Engineer: An aspartate sits on a loop just past the target's first helix, facing the antibody's heavy chain. The target is a cation efflux protein cytoplasmic domain-containing protein from the TACK group, possibly just one domain of it.

Target sequence: MIKVLESTLASVDGVKGIHNLRIRQAGKKIFADVHLEVDRKLTVKEAHSICDEAERRLKQKLSNVDIVIHIEPEGEEQSQYV

Starting antibody Fv: VH: EVQLVESGAEVVKPGASVKMSCKASGYTFTDYYMHWIKQTPGQGLEWIGAILIEFGRASYTQKFKVKATLTSDKSSSTAYMQLSSLTSEDSAVYFCARIGDGPIPALLYWGQGTSVTVSS VL: DIVMTQSPASLTVSLGQRATISCRASKSLLSGTLNWLHWYQQRPGQPPKLLIYLASTLHSGVPARFNGSGSGTDFTLNIHPVEEEDAATYYCQHTRYSPDTFGSGTKLEIK

Structure prediction before any mutation:
């Protein structure tokens, strides 16, 4: 399960990192939470386009998944970025 | 089938500019970055930059930030790179490239290369 | 910018032996469990060909004698057994941080 999510997210153009992937299963439904890193120079609109494509590909692969994607700029250390 | 077809070889004089093209087919052009890579004998592959086609946003390695300009034309599915103020150091083969489909986050599709020769 | 250091710059290997090529990054390429490092083969007069992505995943159609390993900053491409068609230049590339730099390349010759 985790590998399928990681490989699908990694295939999205513009994704430069994936971390803090967490999965919870409740019955047949899967809840996922992940942090995607993108180029730090992108605008919010550009970054959201990458996030939208990631969500679209995951739903094509796994129709029973609810995912929350936290989009972040690429960085040397994990930091909260608004 | 994904195909990237680059423009033909260029022989140009020092100080001039050149603009080469990379025509894409077999996929939705606006869904991907287009990457550009320089290759010289002895120095190997150098990543020049990439353009996020949907938004026209280009990013470059610092070395190429002034030298190269990346643009695109969505209506013809064609990416362009212009090189300015040419010197002999710009003589190289230039590739356009795109990442693979599915789980492949690495450059899978490459153009055939555009040879640029800067000669007096 | 991340500096990608390949070694050796060239090597000559007897047919059927092992070739080992090293790639070192100036910063870790790890994010979560994924290493954002890729290996390419280039024969003269051809574009580069993808061999391995994400450090260790063999691209479809690439012979099993190619093997990628390593994590963080240190990565290795192994070719065993080496065949005549493996004479080429090999490049590593990272895509973890912009810019997406390549290593300097390793030329493999077969004797």
């Amino acid at each position: 399960m985790i590998k399928v999510l990681e490989s699908t997210l990694a295939s999205v153009d513009g994704v430069k990192g994936i971390h803090n992937l967490r999965i919870r299963q409740a019955g047949k439904k899967i809840f996922a939470d992940v942090h995607l890193e993108v180029d730090r120079k992108l605008t919010v609109k550009e970054a959201h386009s990458i996030c939208d494509e990631a969500e679209r590909r995951l739903k094509q692969k796994l129709s029973n998944v609810d995912i929350v994607i936290h989009i972040e700029p690429e960085g040397e250390e994990q930091s909260q970025y608004v | 089938e994904v195909q990237l077809v680059e423009s033909g070889a260029e022989v140009v004089k020092p100080g001039a500019s050149v603009k080469m093209s990379c025509k894409a087919s077999g996929y939705t052009f606006t869904d991907y970055y287009m990457h550009w890579i320089k290759q010289t004998p002895g120095q190997g592959l150098e990543w020049i930059g990439a353009i996020l086609i949907e938004f026209g946003r280009a990013s470059y390695t610092q070395k190429f930030k002034v030298k190269a300009t990346l643009t695109s034309d969505k209506s013809s599915s064609t990416a362009y790179m212009q090189l300015s103020s040419l010197t002999s150091e710009d003589s190289a083969v230039y590739f356009c490239a795109r990442i693979g489909d599915g789980p492949i986050p690495a450059l899978l599709y490459w153009g055939q290369g555009t040879s640029v020769t800067v000669s007096s | 910018d991340i500096v990608m250091t390949q070694s050796p710059a060239s090597l000559t290997v007897s047919l059927g032996q092992r070739a080992t090529i090293s790639c070192r990054a100036s910063k870790s390429l790890l994010s979560g469990t994924l290493n954002w490092l890729h290996w390419y083969q280039q024969r003269p007069g051809q574009p580069p060909k993808l061999l391995i992505y994400l450090a260790s995943t063999l691209h479809s159609g690439v012979p099993a004698r190619f093997n990628g390993s390593g994590s963080g900053t240190d990565f290795t491409l192994n070719i065993h057994p080496v065949e005549e068609e493996d004479a080429a230049t090999y490049y590593c590339q990272h895509t973890r941080y912009s810019p997406d730099t390549f290593g300097s390349g390793t030329k493999l010759e077969i004797k």

How do they meet?

Analyst: That aspartate is D13. Target residues carry no prefix, while H: and L: mark the heavy and light chains, each numbered sequentially. The heavy chain covers D13 and the helix around E46, and the light chain lies along K16 to I18. All structures and binding effects here are computed predictions rather than measurements. Each trial is compared with the reference, the best design so far.

Engineer: The first trial pairs L:S31N with L:G32S in CDR-L1. L:S31 rests on G17 and hydrogen-bonds to E37 and the I18 backbone, and L:G32 pairs backbones with I18. What happens?

Analyst: The pair is predicted to be strongly deleterious. L:N31 keeps the I18 bond but loses E37, and L:S32 trades its backbone pairing for a bond to E6. Larger residues may disturb the fit against this strand, though neither mutation is tested alone.

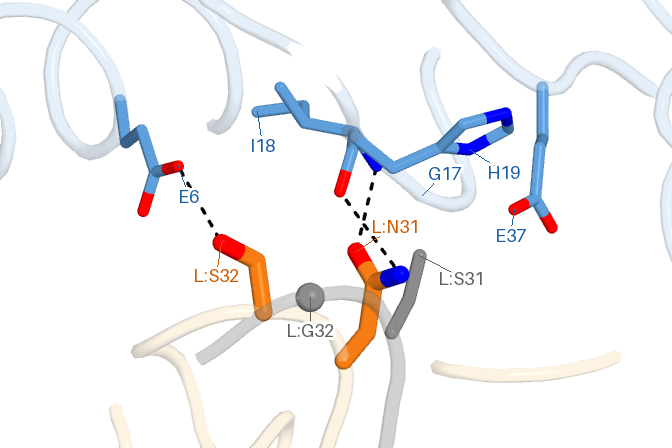
L:S31N and L:G32S near E6, G17, I18 and E37, with old side chains gray, new ones orange and target residues blue. Each close-up shows one of several predicted models, with close polar atoms joined by dashes; the discussion ignores those that don't recur across predictions.

Engineer: What about H:D31N in CDR-H1, where the aspartate only grazes D13?

Analyst: It is predicted to be neutral and is not kept. The asparagine is just as peripheral, so removing the charge probably matters little. New contacts elsewhere, with the target's Q80 to V82 tail, bring no net gain.

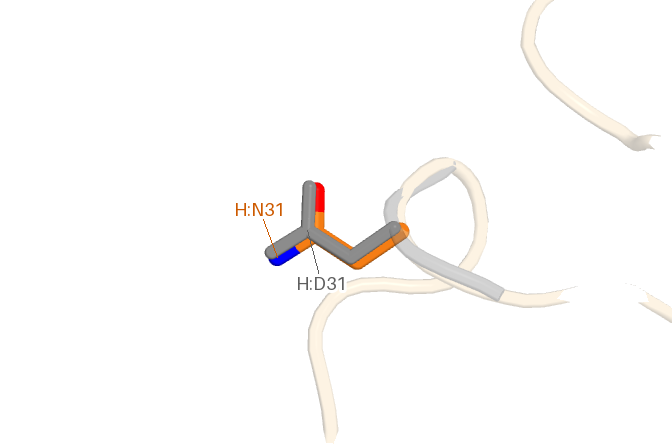
H:D31N, with no target residue near enough to be drawn.

Engineer: H:F55 in CDR-H2 lies against K45, E46 and S49. How does H:F55K fare?

Analyst: The mutation is predicted to be strongly deleterious, and no reliable binding pose emerges. A flexible, charged lysine likely cannot replace a flat ring on this helix, and K45 may repel it.

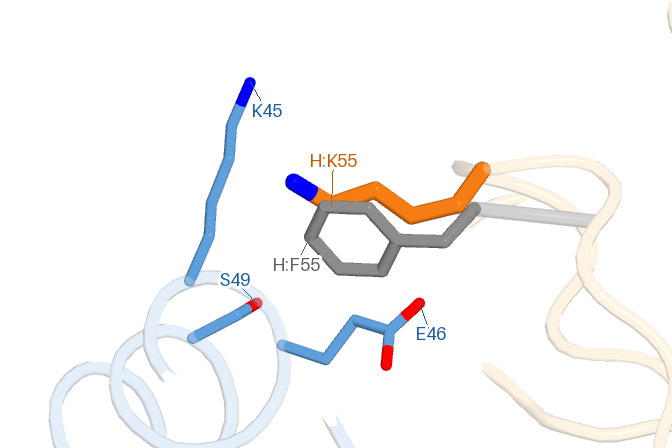
H:F55K laid onto the reference pose, beside K45, E46 and S49.

Engineer: Next come H:P103D in CDR-H3 and L:L54F in CDR-L2. The proline brushes S7 and S11, and the leucine hardly reaches A10.

Analyst: Together they are predicted to be beneficial, and both enter the reference. H:D103 forms a salt bridge with K61 and a backbone hydrogen bond to S11, L:F54 settles on A10, and the H:G102 backbone switches from S11 to the target's R57. Either charge pairing or fuller packing could explain the gain.

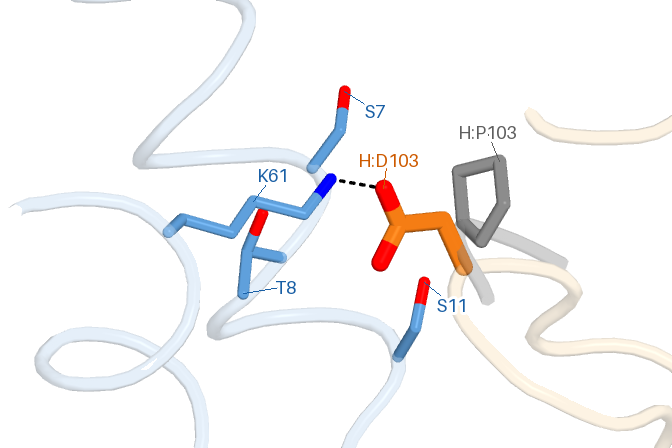
H:P103D beside S7, T8, S11 and K61.

Engineer: And H:D103A, at the residue now linked to S11 and K61?

Analyst: That is predicted to be deleterious. Alanine only skims S7 and S11, and H:G102 lets go of R57. The carboxylate seems to help place this loop.

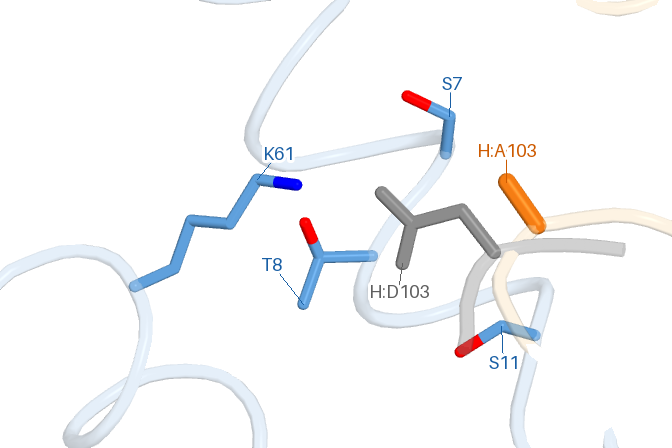
H:D103A with S7, T8, S11 and K61.

Engineer: Consider H:L52F with L:R96F. The leucine touches E46, while the CDR-L3 arginine forms a salt bridge with E37 and bonds to the K16 backbone.

Analyst: This combination is predicted to be strongly deleterious, with no trustworthy pose. Phenylalanine cannot supply the arginine's polar bonds, and a ring at H:52 may crowd the helix. Either could be responsible.

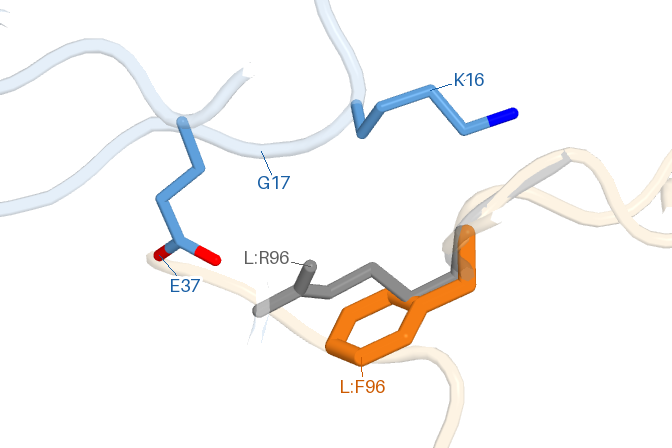
L:R96F laid onto the reference pose, near K16, G17 and E37.

Engineer: What of H:L52Y with H:R57K? Both original residues contact E46, and the arginine adds a salt bridge there and packing on L42.

Analyst: A large deleterious effect is predicted. H:Y52 gains a hydrogen bond to S49, and H:K57 keeps the salt bridge but leaves L42. Contacts with D13 and K16 are lost elsewhere. Shape may matter as much as charge here, although the mutations' effects cannot be separated.

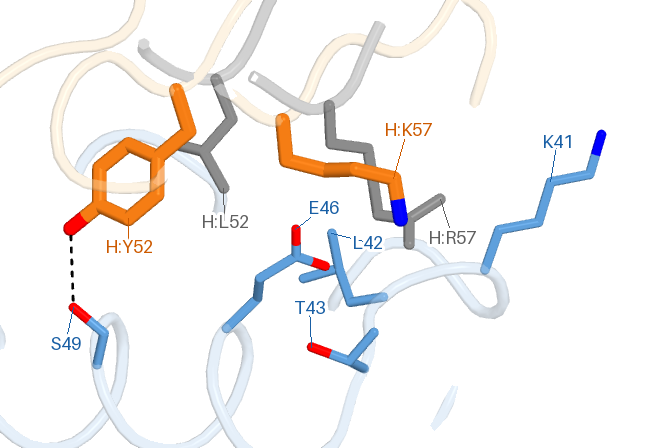
H:L52Y and H:R57K near L42, E46 and S49.

Engineer: H:D103P restores the original proline in place of the aspartate that meets S11 and K61, with L:F54 retained. What follows?

Analyst: The reversion is predicted to be deleterious. Proline makes only faint contact with S11, and the H:G102 bond to R57 disappears again. This isolates a contribution from the aspartate, plausibly through its charge, since alanine falls short too.

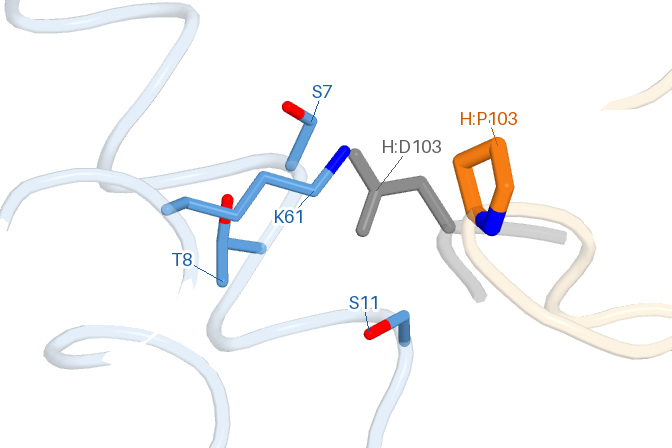
H:D103P alongside S7, T8, S11 and K61.

Engineer: Further along that loop, H:P105 rests on S11. How about H:P105F?

Analyst: It is predicted to be strongly deleterious. The ring covers both A10 and S11, but the backbone bonds from H:G102 to R57 and from H:D103 to S11 go. Proline's compact, rigid shape probably supports the loop's conformation.

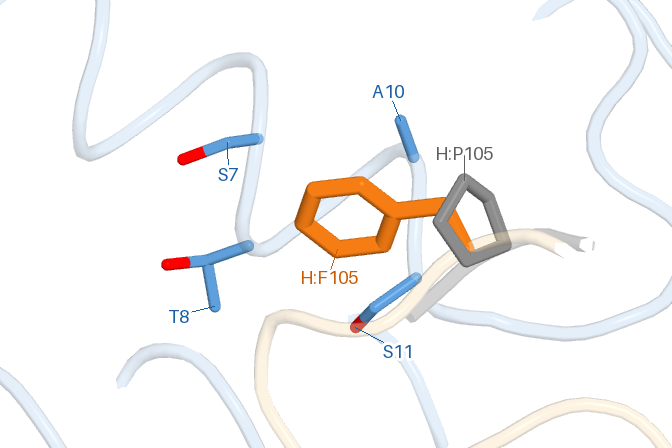
H:P105F against S7, A10 and S11.

Engineer: Now take H:F55S with H:P105Y, changing the ring on K45, E46 and S49 and the proline on S11.

Analyst: These are predicted to be strongly deleterious together, and the complex has no dependable pose. Serine offers little packing surface and tyrosine is bulky. That fits the earlier substitutions at both positions without showing which matters more.

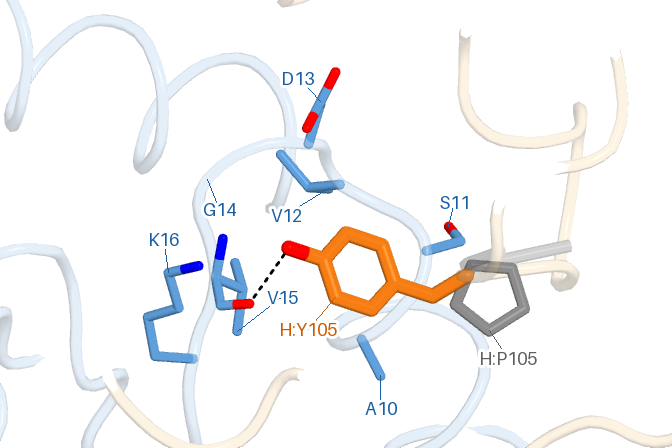
H:P105Y near the target stretch from A10 to K16.

Engineer: L:F54Y adds a hydroxyl to the ring sitting on A10. What does that do?

Analyst: Its predicted effect is strongly deleterious. Tyrosine still covers A10, but H:D103 and H:P105 lose their S11 contacts, and L:T95 loses its bond to K16. The hydroxyl may nudge CDR-H3 aside, though the contacts do not fully explain so large a penalty.

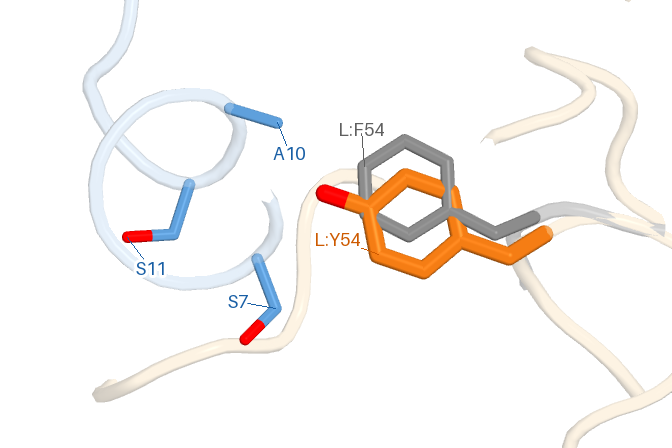
L:F54Y beside S7, A10 and S11.

Engineer: And H:G102V, where the glycine backbone bonds to the target's R57?

Analyst: Valine is predicted to be deleterious. It loses that bond and stays only loosely near R57. A branched side chain likely restricts a backbone geometry that glycine adopts easily.

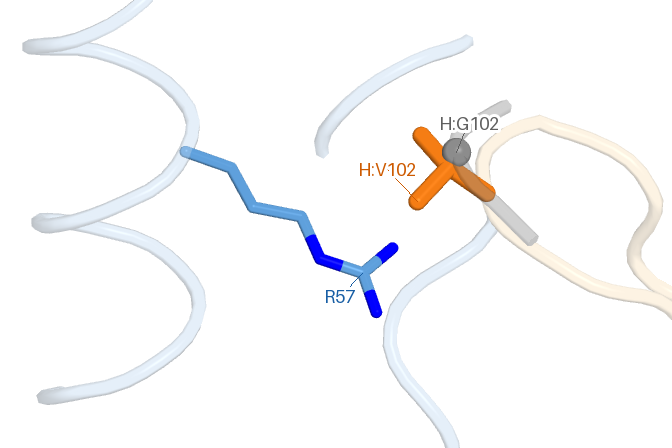
H:G102V near the target's R57.

Engineer: H:I99 in CDR-H3 packs against D13. What comes of H:I99K?

Analyst: This mutation is predicted to be beneficial and joins the reference. Lysine keeps the packing and adds a salt bridge to D13, which also gains a hydrogen bond from H:H35. Giving the carboxylate a positive partner seems to outweigh the nearness of K16 and the loss of backbone bonds from H:Y33 to D13 and H:D103 to S11.

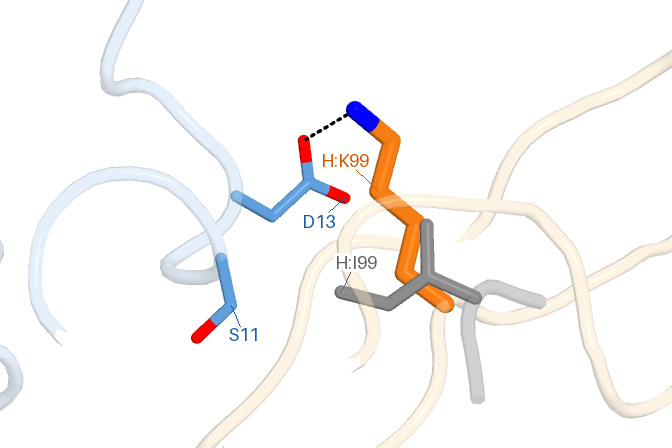
H:I99K with S11 and D13.

Engineer: How about H:I104Q, at a residue that scarcely meets S11?

Analyst: The change is predicted to be neutral, so isoleucine stays. Glutamine is equally remote, suggesting that the target asks little of this side chain.

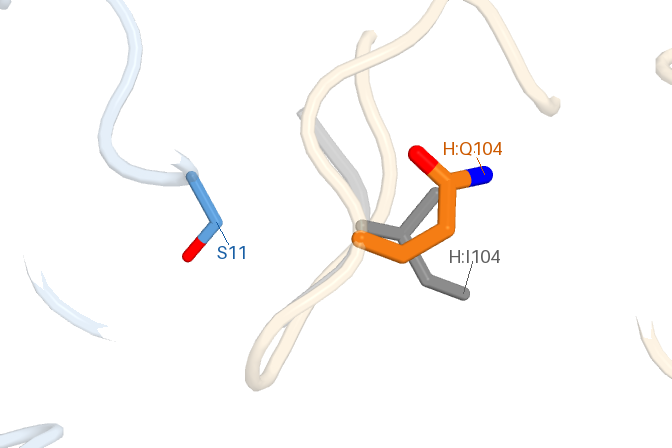
H:I104Q near S11.

Engineer: The framework residue L:W36 spreads over A10 and V15 through I18. What does L:W36F do?

Analyst: It is predicted to be beneficial and is carried forward. Phenylalanine keeps A10, K16 and G17 while giving up V15 and I18. The smaller ring may sit more comfortably, but the contacts alone do not account for the gain.

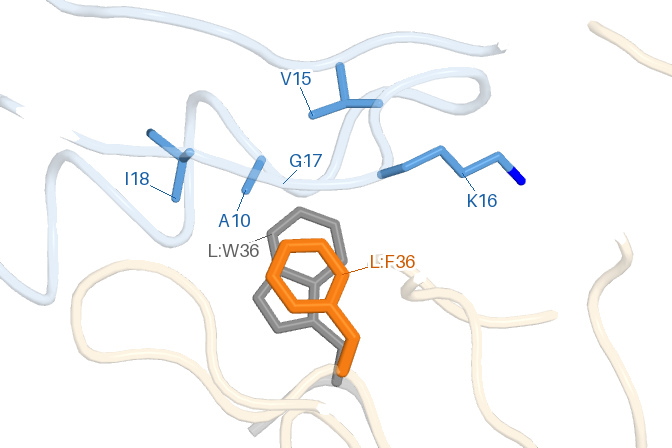
L:W36F against A10 and V15 through I18.

Engineer: Next is H:S59G with L:D100Y. The serine touches Y81, and the CDR-L3 aspartate forms a salt bridge with K16.

Analyst: The pair is predicted to be strongly deleterious. Glycine has no lasting target contact, and tyrosine lies against K16 without balancing its charge, although L:S98 picks up a bond there. The lost salt bridge is a plausible cause, but glycine could also loosen CDR-H2.

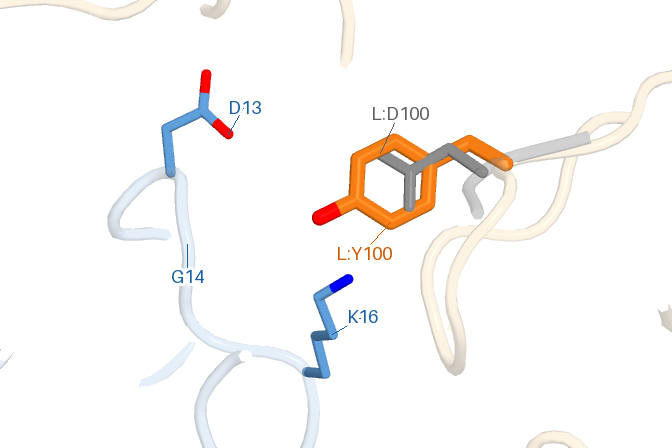
L:D100Y near D13, G14 and K16.

Engineer: And H:S59Y alone, replacing that serine on Y81?

Analyst: It is predicted to be neutral and is not adopted. Tyrosine leaves Y81 and just reaches D39, while L:S98 gains a bond to D39. The serine's contact with Y81 therefore looks replaceable.

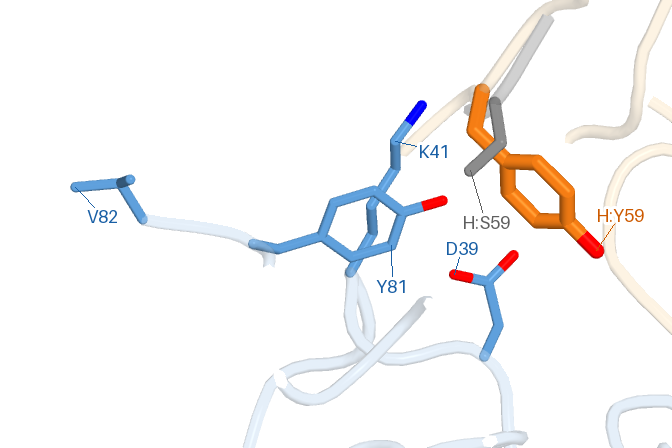
H:S59Y among D39, K41, Y81 and V82.

Engineer: Which design comes out best overall?

Analyst: The one carrying H:I99K, H:P103D, L:W36F and L:L54F. It has a confidently modelled interface and is predicted to bind far better than the starting antibody.

Final sequences: VH: EVQLVESGAEVVKPGASVKMSCKASGYTFTDYYMHWIKQTPGQGLEWIGAILIEFGRASYTQKFKVKATLTSDKSSSTAYMQLSSLTSEDSAVYFCARKGDGDIPALLYWGQGTSVTVSS VL: DIVMTQSPASLTVSLGQRATISCRASKSLLSGTLNFLHWYQQRPGQPPKLLIYFASTLHSGVPARFNGSGSGTDFTLNIHPVEEEDAATYYCQHTRYSPDTFGSGTKLEIK

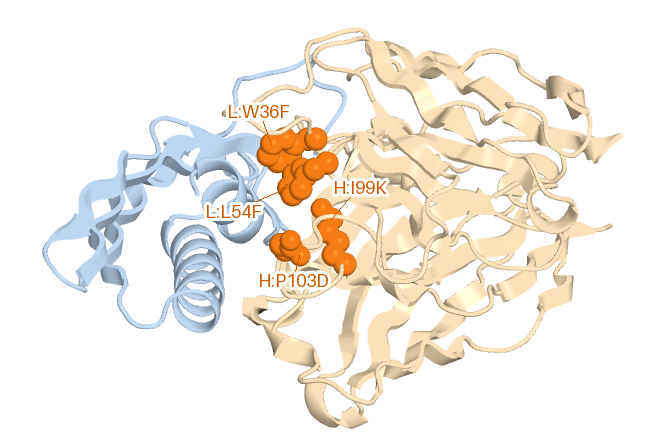
The final complex, with the target pale blue, the antibody pale orange and the mutated side chains as orange spheres.

Engineer: So what does this target want from a binder?

Analyst: The predictions favor complementary charges around the D13 loop and the following strand. Lysine at H:99 pairs with D13. L:D100 on K16 and L:R96 on E37 also look worth keeping, as do the small L:S31 and L:G32 beside I18, although these are only changed in paired trials.

Around A10 and S11, they favor phenylalanine over tryptophan at L:36 and over tyrosine at L:54. CDR-H3 does best with glycine at H:102, proline at H:105 and aspartate at H:103, although the aspartate's K61 salt bridge is not evident in the final model. On the E46 helix, they favor the ring of H:F55 and, less certainly, H:L52 and H:R57.

H:31, H:59 and H:104 each tolerate a substitution without predicted gain. The changes to avoid, by these predictions, are extra bulk at H:102 or H:105, a hydroxyl on the L:54 ring, a polar replacement for H:F55 and, probably, aromatic residues in place of the light chain's salt bridges.